Biochemist: The target is an HPr family phosphocarrier protein from Chlamydia, and the binder is a 63-residue minibinder.

Target sequence: MEEDAKCTSCLEDIEPVDCYESSDEVKVTHAFIVQNASGIHVRPASTLVKLFEGQECEVIFTYEGKSVNARSVMSILMLGVPQGGEIFVHLKGKDALHVLQKLQDIFAQGFGEL

Starting binder sequence: QFLRNMILREVDEEEDWRTLRDFLRVVIRAFRNGEFDDMPDFTWGDVDVIRERLIELIEERRQ

The predicted pose of the binder on its target:
């Protein structure tokens, strides 16, 4: 059907400021369950911080209503996420989908501690 | 204090020097960035404990 005509004429004429926002602004939210027996302790926290190095992506972890910048190792440790804990991860940036995939892999592997 | 004690116990039990090296680097950076200002129980003295353990592991490998 004529979706192109609707999108082109409607948005161009009405001028929504962000209708043409580029694909560079990726935002993703995903929940992860901590599977490894020791939870998020020194080794997983260090692994996470290393994983984010060099990635153009804002990373926020939320656990039990507390949100922290996940690029900070001590902020991650302060969440005190045990085995079975559910972490909501908010990603924003050019590398968000790449980071999401890396997170899916590492959480599924229990940070190598299964 | 609970977090501090957990961290120091784990550092003492860790046998992989690369894990301690990576953790030490990240912690030192966090201190310099002021990220420990609201964790007064964890101090530069504790960073020194981590460093000493790392040195101990490295020296054991040279034996």
């Amino acid at each position: 059907m004529e979706e192109d005509a609707k999108c082109t004429s409607c948005l161009e004429d009405i001028e929504p400021v962000d209708c043409y926002e580029s694909s560079d602004e990726v935002k993703v939210t995903h929940a992860f369950i901590v599977q490894n027996a020791s939870g998020i302790h020194v080794r997983p926290a260090s692994t996470l911080v290393k994983l984010f190095e060099g990635q153009e992506c804002e990373v926020i972890f939320t656990y039990e209503g507390k949100s922290v910048n996940a690029r900070s190792v001590m902020s991650i440790l302060m969440l005190g996420v045990p085995q079975g804990g559910e972490i909501f991860v908010h990603l924003k940036g050019k590398d968000a989908l790449h980071v999401l995939q890396k997170l899916q892999d590492i959480f599924a592997q229990g940070f190598g501690e299964l | 204090q609970f977090l501090r004690n957990m961290i120091l116990r784990e550092v003492d039990e860790e046998e992989d020097w690369r894990t301690l090296r990576d953790f030490l680097r990240v912690v030192i950076r966090a201190f310099r960035n002021g990220e420990f200002d609201d964790m007064p129980d964890f101090t530069w003295g504790d960073v020194d404990v981590i460093r000493e353990r790392l040195i101990e592991l490295i020296e054991e490998r040279r034996q």

What does the site look like?

Structural biologist: The target offers a hydrophobic patch on its helices, made of V42, V49, V73, M74, L77 and M78. Around it lie polar residues: R43, S46 and K50 in helices, and H41, E53, R71 and S72 in loops. The binder meets it with two helices and loop residues. Every structure and effect on binding here comes from a prediction model's assessment of the interface, and none is measured.

Biochemist: Each step is compared with the parent, the best design so far. What does E10M/V26I do, with a change in each of those helices?

Structural biologist: It gives a poorer predicted binder. In the parent, binder E10 lies against target H41 and V42, hydrogen bonding to H41 and to the V42 backbone, while binder V26 rests on target V49 and V73. Methionine cannot match the carboxylate's hydrogen bonding, and isoleucine adds bulk. The variant has no reliable placement on the target, so its new contacts are unknown.

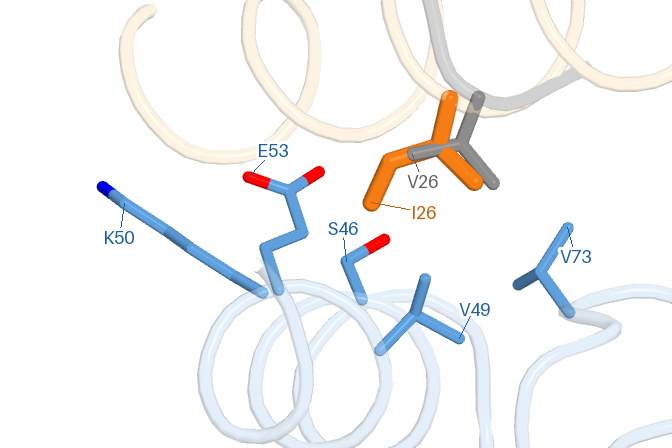
V26I near target S46, V49 and V73, with the old side chain in gray, the new one in orange and target residues in blue. Dashes in these pictures mark polar contacts in a single prediction; only those that persist from model to model count as bonds in the text.

Biochemist: And E14W/M39E, both in loops?

Structural biologist: Predicted affinity falls. Binder E14 forms a salt bridge with target R43, which tryptophan cannot keep. Binder M39 nestles against target M74 and M78, an oily setting for a glutamate. Either change could explain it, and the variant's position is uncertain.

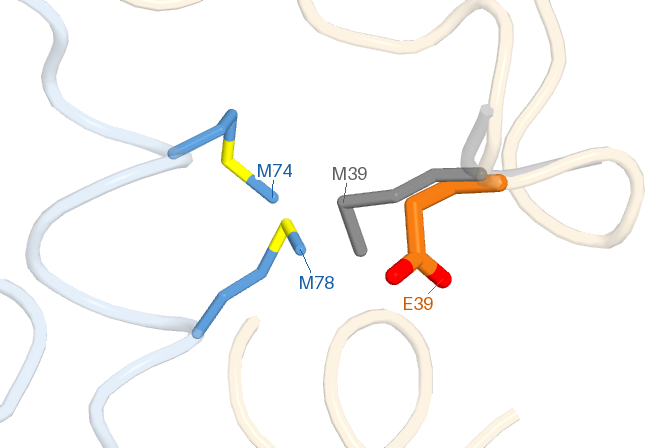
M39E laid onto the parent's pose, beside target M74 and M78.

Biochemist: What about E10I/F36I?

Structural biologist: The pair is predicted to be deleterious. Isoleucine cannot hydrogen bond as binder E10 does, and in the loop it offers less surface than the F36 ring that covers target M74. No dependable binding arrangement emerges to show which matters more.

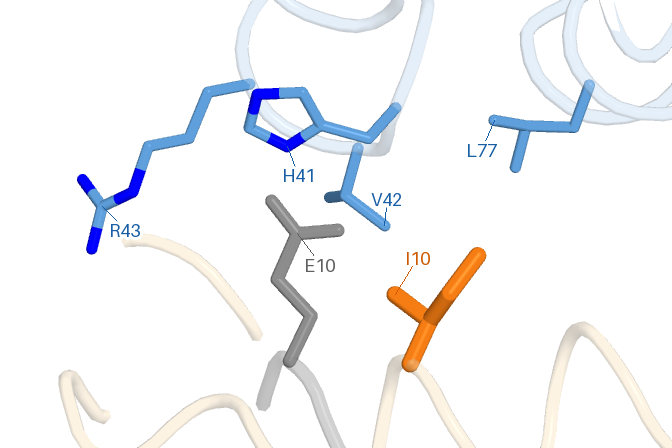
E10I with target H41, V42, R43 and L77.

Biochemist: How does E10W/R25K fare?

Structural biologist: It is a poorer predicted binder, with an uncertain placement. Tryptophan puts a bulky ring where binder E10 makes its hydrogen bonds. On the second helix, binder R25 pairs with target E53; lysine keeps the charge, but has a shorter reach and fewer ways to hydrogen bond.

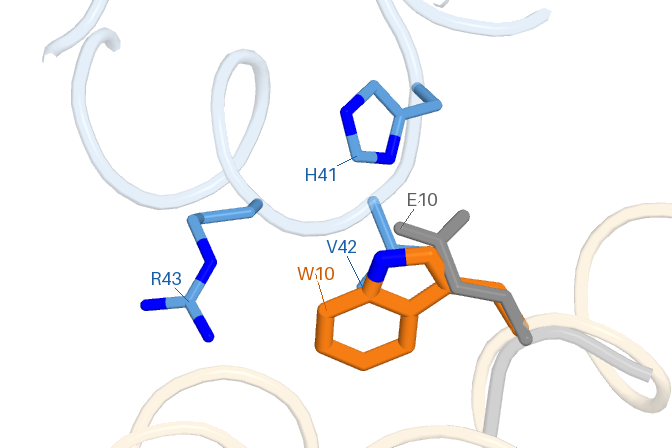
E10W laid onto the parent's pose, near target H41, V42 and R43.

Biochemist: And the same tryptophan in E10W/E35T?

Structural biologist: Predicted affinity falls here too, and the complex is ill defined. In the binder's loop, E35 hydrogen bonds to target S72, which the shorter threonine might not reach. The change shared with the previous step makes position 10 a suspect, without isolating it.

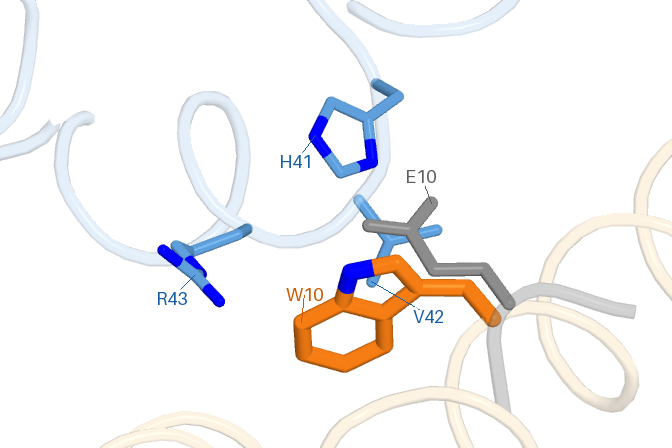
E10W beside target H41, V42 and R43.

Biochemist: What happens with two polar changes, E10K/E14Q?

Structural biologist: Together they are predicted to be deleterious. The binder gives up the acid at target H41 and the acid paired with target R43, and gains a positive charge near that arginine. Poor charge matching is a plausible cause, though there is no trustworthy complex to inspect.

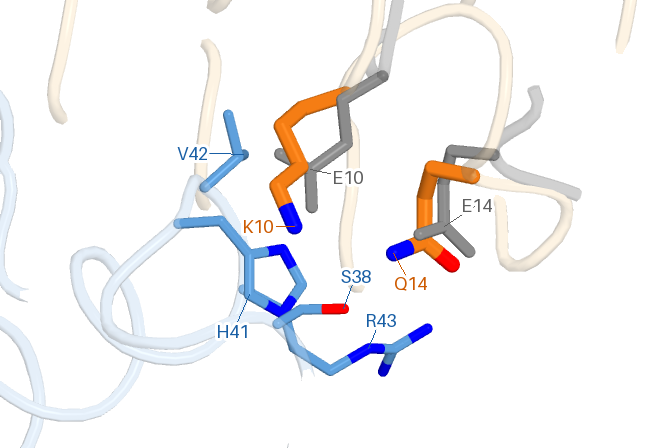
E10K/E14Q laid onto the parent's pose, with target S38, H41, V42 and R43.

Biochemist: What does E10M do alone?

Structural biologist: It makes a poorer predicted binder, again without a settled position. Methionine is flexible and close to glutamate in size, so I infer that the carboxylate's bonds to target H41 and the V42 backbone are what is missed. This change could account for the first step's result by itself.

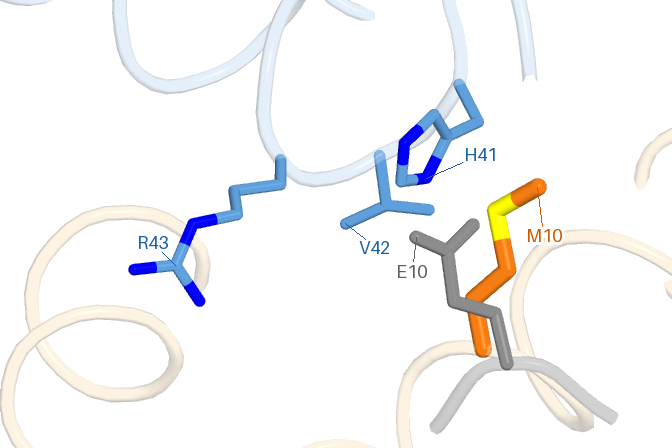
E10M next to target H41, V42 and R43.

Biochemist: And an aromatic ring alone, E10F?

Structural biologist: Predicted affinity falls. Phenylalanine could in principle lie against target H41 and V42, but it cannot accept a hydrogen bond from a backbone NH. The model finds no convincing fit, which suggests that hydrophobic surface is no substitute here.

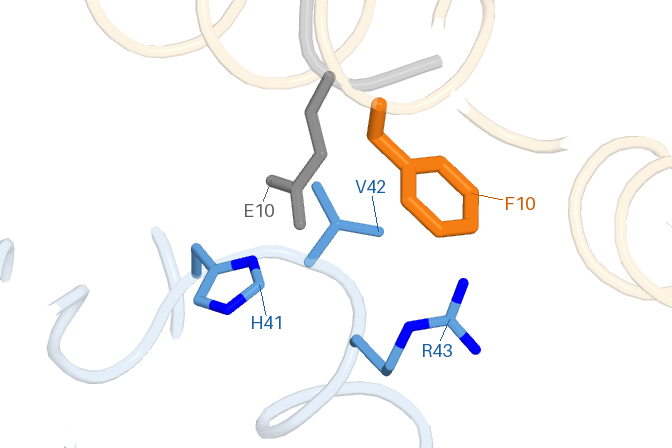
E10F near target H41, V42 and R43.

Biochemist: What about E10Y/E35D?

Structural biologist: That combination is predicted to be deleterious, and its placement is unreliable. Tyrosine has a hydroxyl, but it is uncharged and sits far beyond where the binder's carboxylate was. Aspartate shortens the loop side chain that reaches target S72. This step cannot separate the two effects.

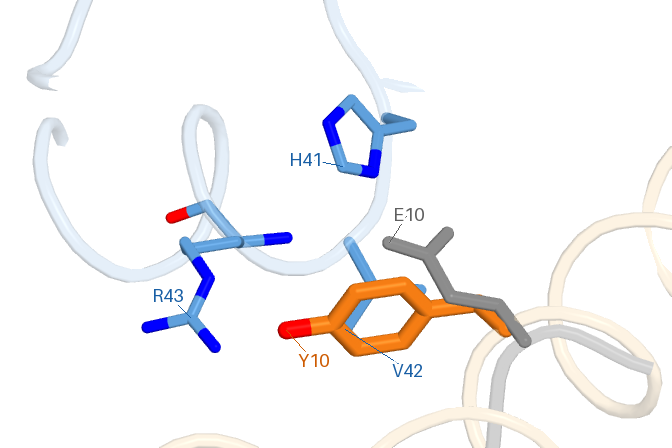
E10Y laid onto the parent's pose, by target H41, V42 and R43.

Biochemist: Elsewhere on the first helix, how does I7K turn out?

Structural biologist: The variant is a poorer predicted binder. Binder I7 fits among target V42, M74 and L77, all nonpolar. Lysine would bring a charge there with no obvious partner, which probably explains why the model cannot place it with confidence.

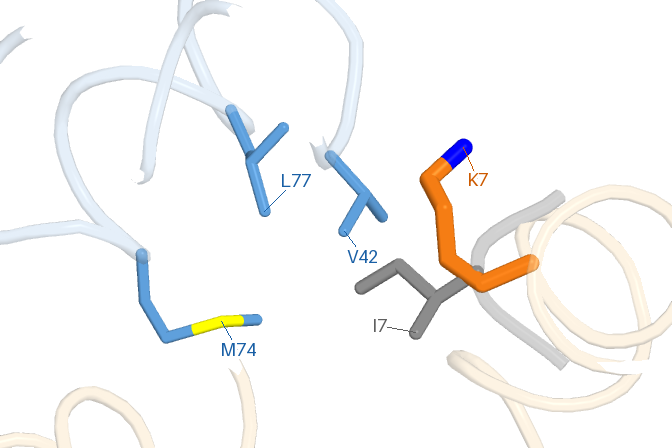
I7K laid onto the parent's pose, among target V42, M74 and L77.

Biochemist: On the second helix, what does V27I/A30Q do?

Structural biologist: Predicted affinity rises sharply, and this becomes the parent. Binder A30 has no consistent contact, whereas the longer Q30 hydrogen bonds to the backbone of target R71 and V73. Glutamine's amide can both donate and accept, which suits exposed backbone. Binder V27 only grazes target V73, and I27 grazes M74 as well. The new hydrogen bonds look like the larger contribution, but neither change appears alone.

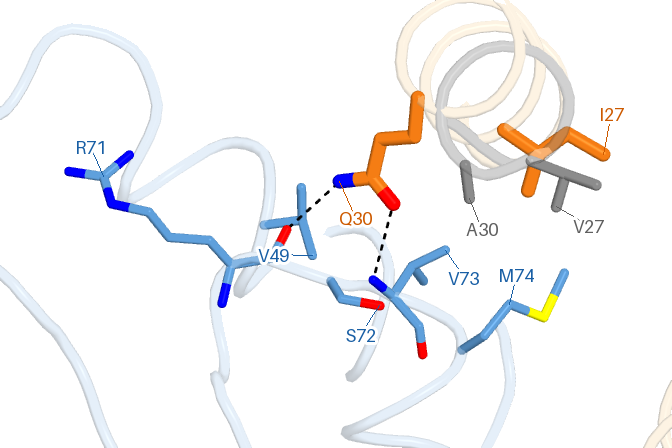
V27I/A30Q with target V49, R71, S72, V73 and M74.

Biochemist: From that parent, what about Q30H/F36H?

Structural biologist: It is predicted to be deleterious. The binder adopts a different pose, in which H30 lies against target H41 and V42 instead of bonding to the R71 and V73 backbone. Binder H36 has no lasting contact, where F36 covers target M74. Histidine may be too rigid for the first role, too polar for the second, or both.

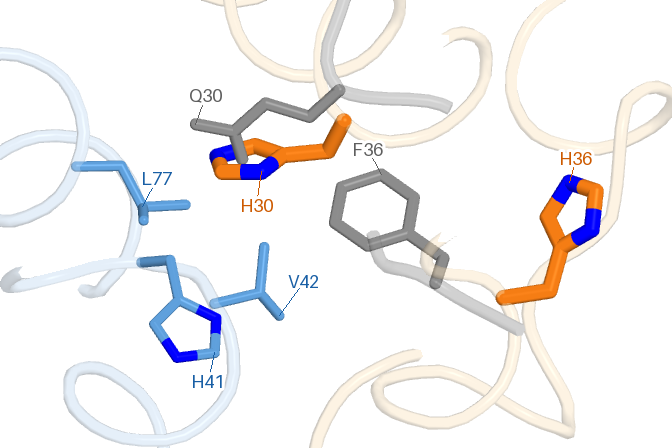
Q30H/F36H with the old binder laid onto the new pose, showing target H41, V42 and L77.

Biochemist: And D38L, in the loop?

Structural biologist: That is predicted to be neutral, so the parent stays. Neither aspartate nor leucine at this binder position engages the target consistently, so the added hydrophobic surface seems to have nothing to meet.

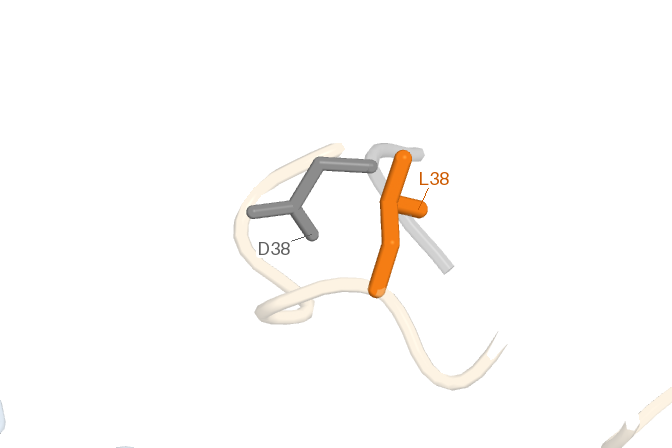
D38L, with no target residue close enough to be drawn.

Biochemist: How about E10R/D22G?

Structural biologist: Predicted affinity falls steeply, and the binder's position becomes uncertain. In this parent, binder E10 still touches target H41 and V42 and bonds to the V42 backbone; arginine reverses its charge near target R43. Glycine removes the salt bridge from binder D22 to target K50 and may loosen the second helix. Either or both could be responsible.

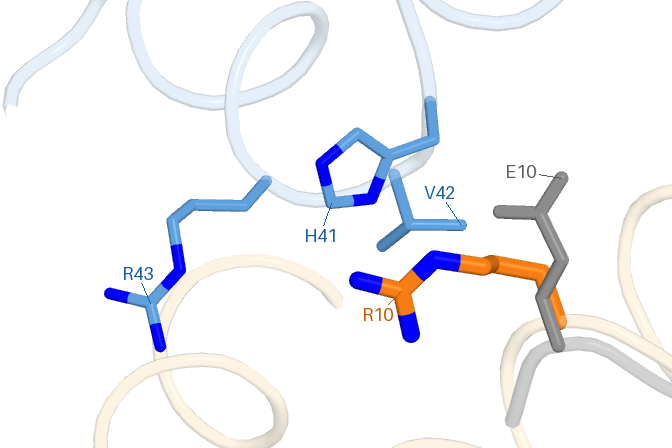
E10R laid onto the parent's pose, near target H41, V42 and R43.

Biochemist: What does V26I do by itself on this parent?

Structural biologist: It yields a better predicted binder and is carried forward. Binder I26 keeps valine's contacts with target V49 and V73 and also reaches S46, so the extra carbon apparently fills available space. Its earlier appearance was with E10M, on a different parent, which shows how little a paired result can say about one change.

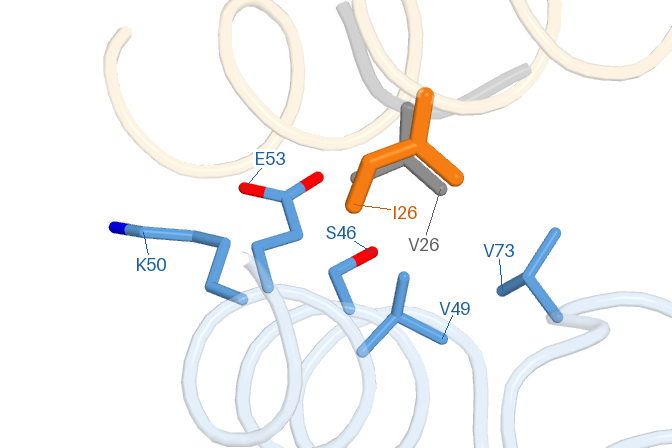
V26I with target S46, V49, K50, E53 and V73.

Biochemist: And two prolines, T19P/M39P?

Structural biologist: They are predicted to be strongly deleterious. In the parent, binder T19 touches target R43, and binder M39 lies on target M74 and M78. The pose shifts so that they roughly trade partners: P19 only brushes the methionines, while P39 meets R43 and hydrogen bonds to it through the backbone. Binder L3 also loses target L77 and M78, and binder I7 loses M74. Proline restricts the backbone and lacks methionine's reach, either of which could upset the hydrophobic fit.

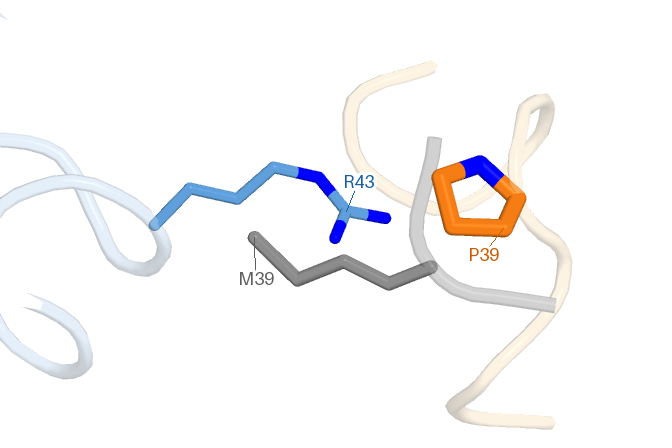
M39P with the old binder laid onto the new pose, beside target R43.

Biochemist: What about E35D alone?

Structural biologist: Predicted affinity is essentially unchanged, and the parent is kept. Binder E35 now makes only glancing contact with target S72, and the shorter aspartate has no stable contact. There seems to be little to lose here.

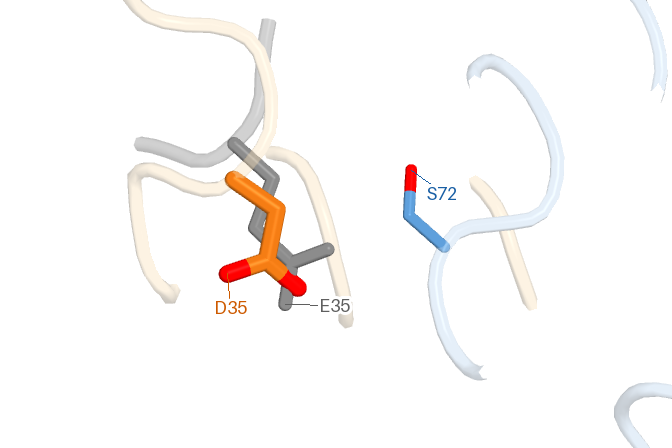
E35D near target S72.

Biochemist: So which design is best overall?

Structural biologist: The one carrying V26I/V27I/A30Q. It is a far better predicted binder than the start, and its interface is modelled with confidence.

Final binder sequence: QFLRNMILREVDEEEDWRTLRDFLRIIIRQFRNGEFDDMPDFTWGDVDVIRERLIELIEERRQ

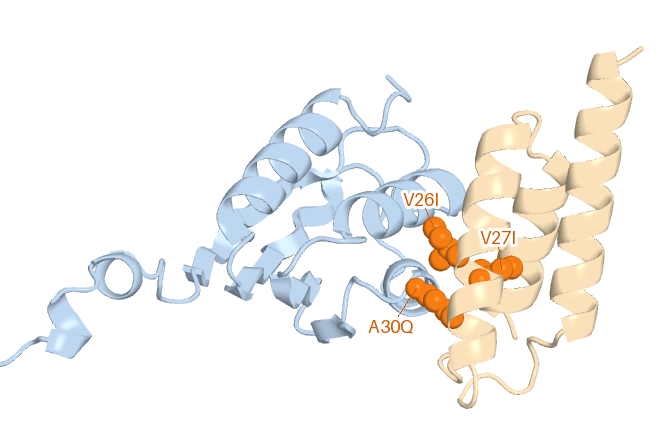
The whole final complex, with the target in pale blue, the binder in pale orange and the side chains that differ from the start as orange spheres.

Biochemist: What does this target want from a binder?

Structural biologist: The predictions favor a nonpolar center with well-placed polar groups around it. Binder L3, I7, F23, F36, M39 and F42 cover target V42, V73, M74, L77 and M78, and isoleucine is preferred to valine at binder position 26, against target S46, V49 and V73. They favor glutamate at binder position 10, bonding to the target's V42 backbone, and glutamine at 30, bonding to the R71 and V73 backbone, with the caveat that Q30 arrives together with I27. At the rim, binder D22 pairs with target K50, and binder R25 and R29 with target E53, though none is examined alone. Binder R21 sits near the like charge of target K50, with unknown effect.

The predictions argue against replacing binder E10 or putting a charge into the hydrophobic patch, as I7K does. On the evidence of paired changes only, they also disfavor histidines at binder positions 30 and 36 and prolines at 19 and 39. Binder positions 35 and 38 tolerate the single changes tried, with no predicted gain.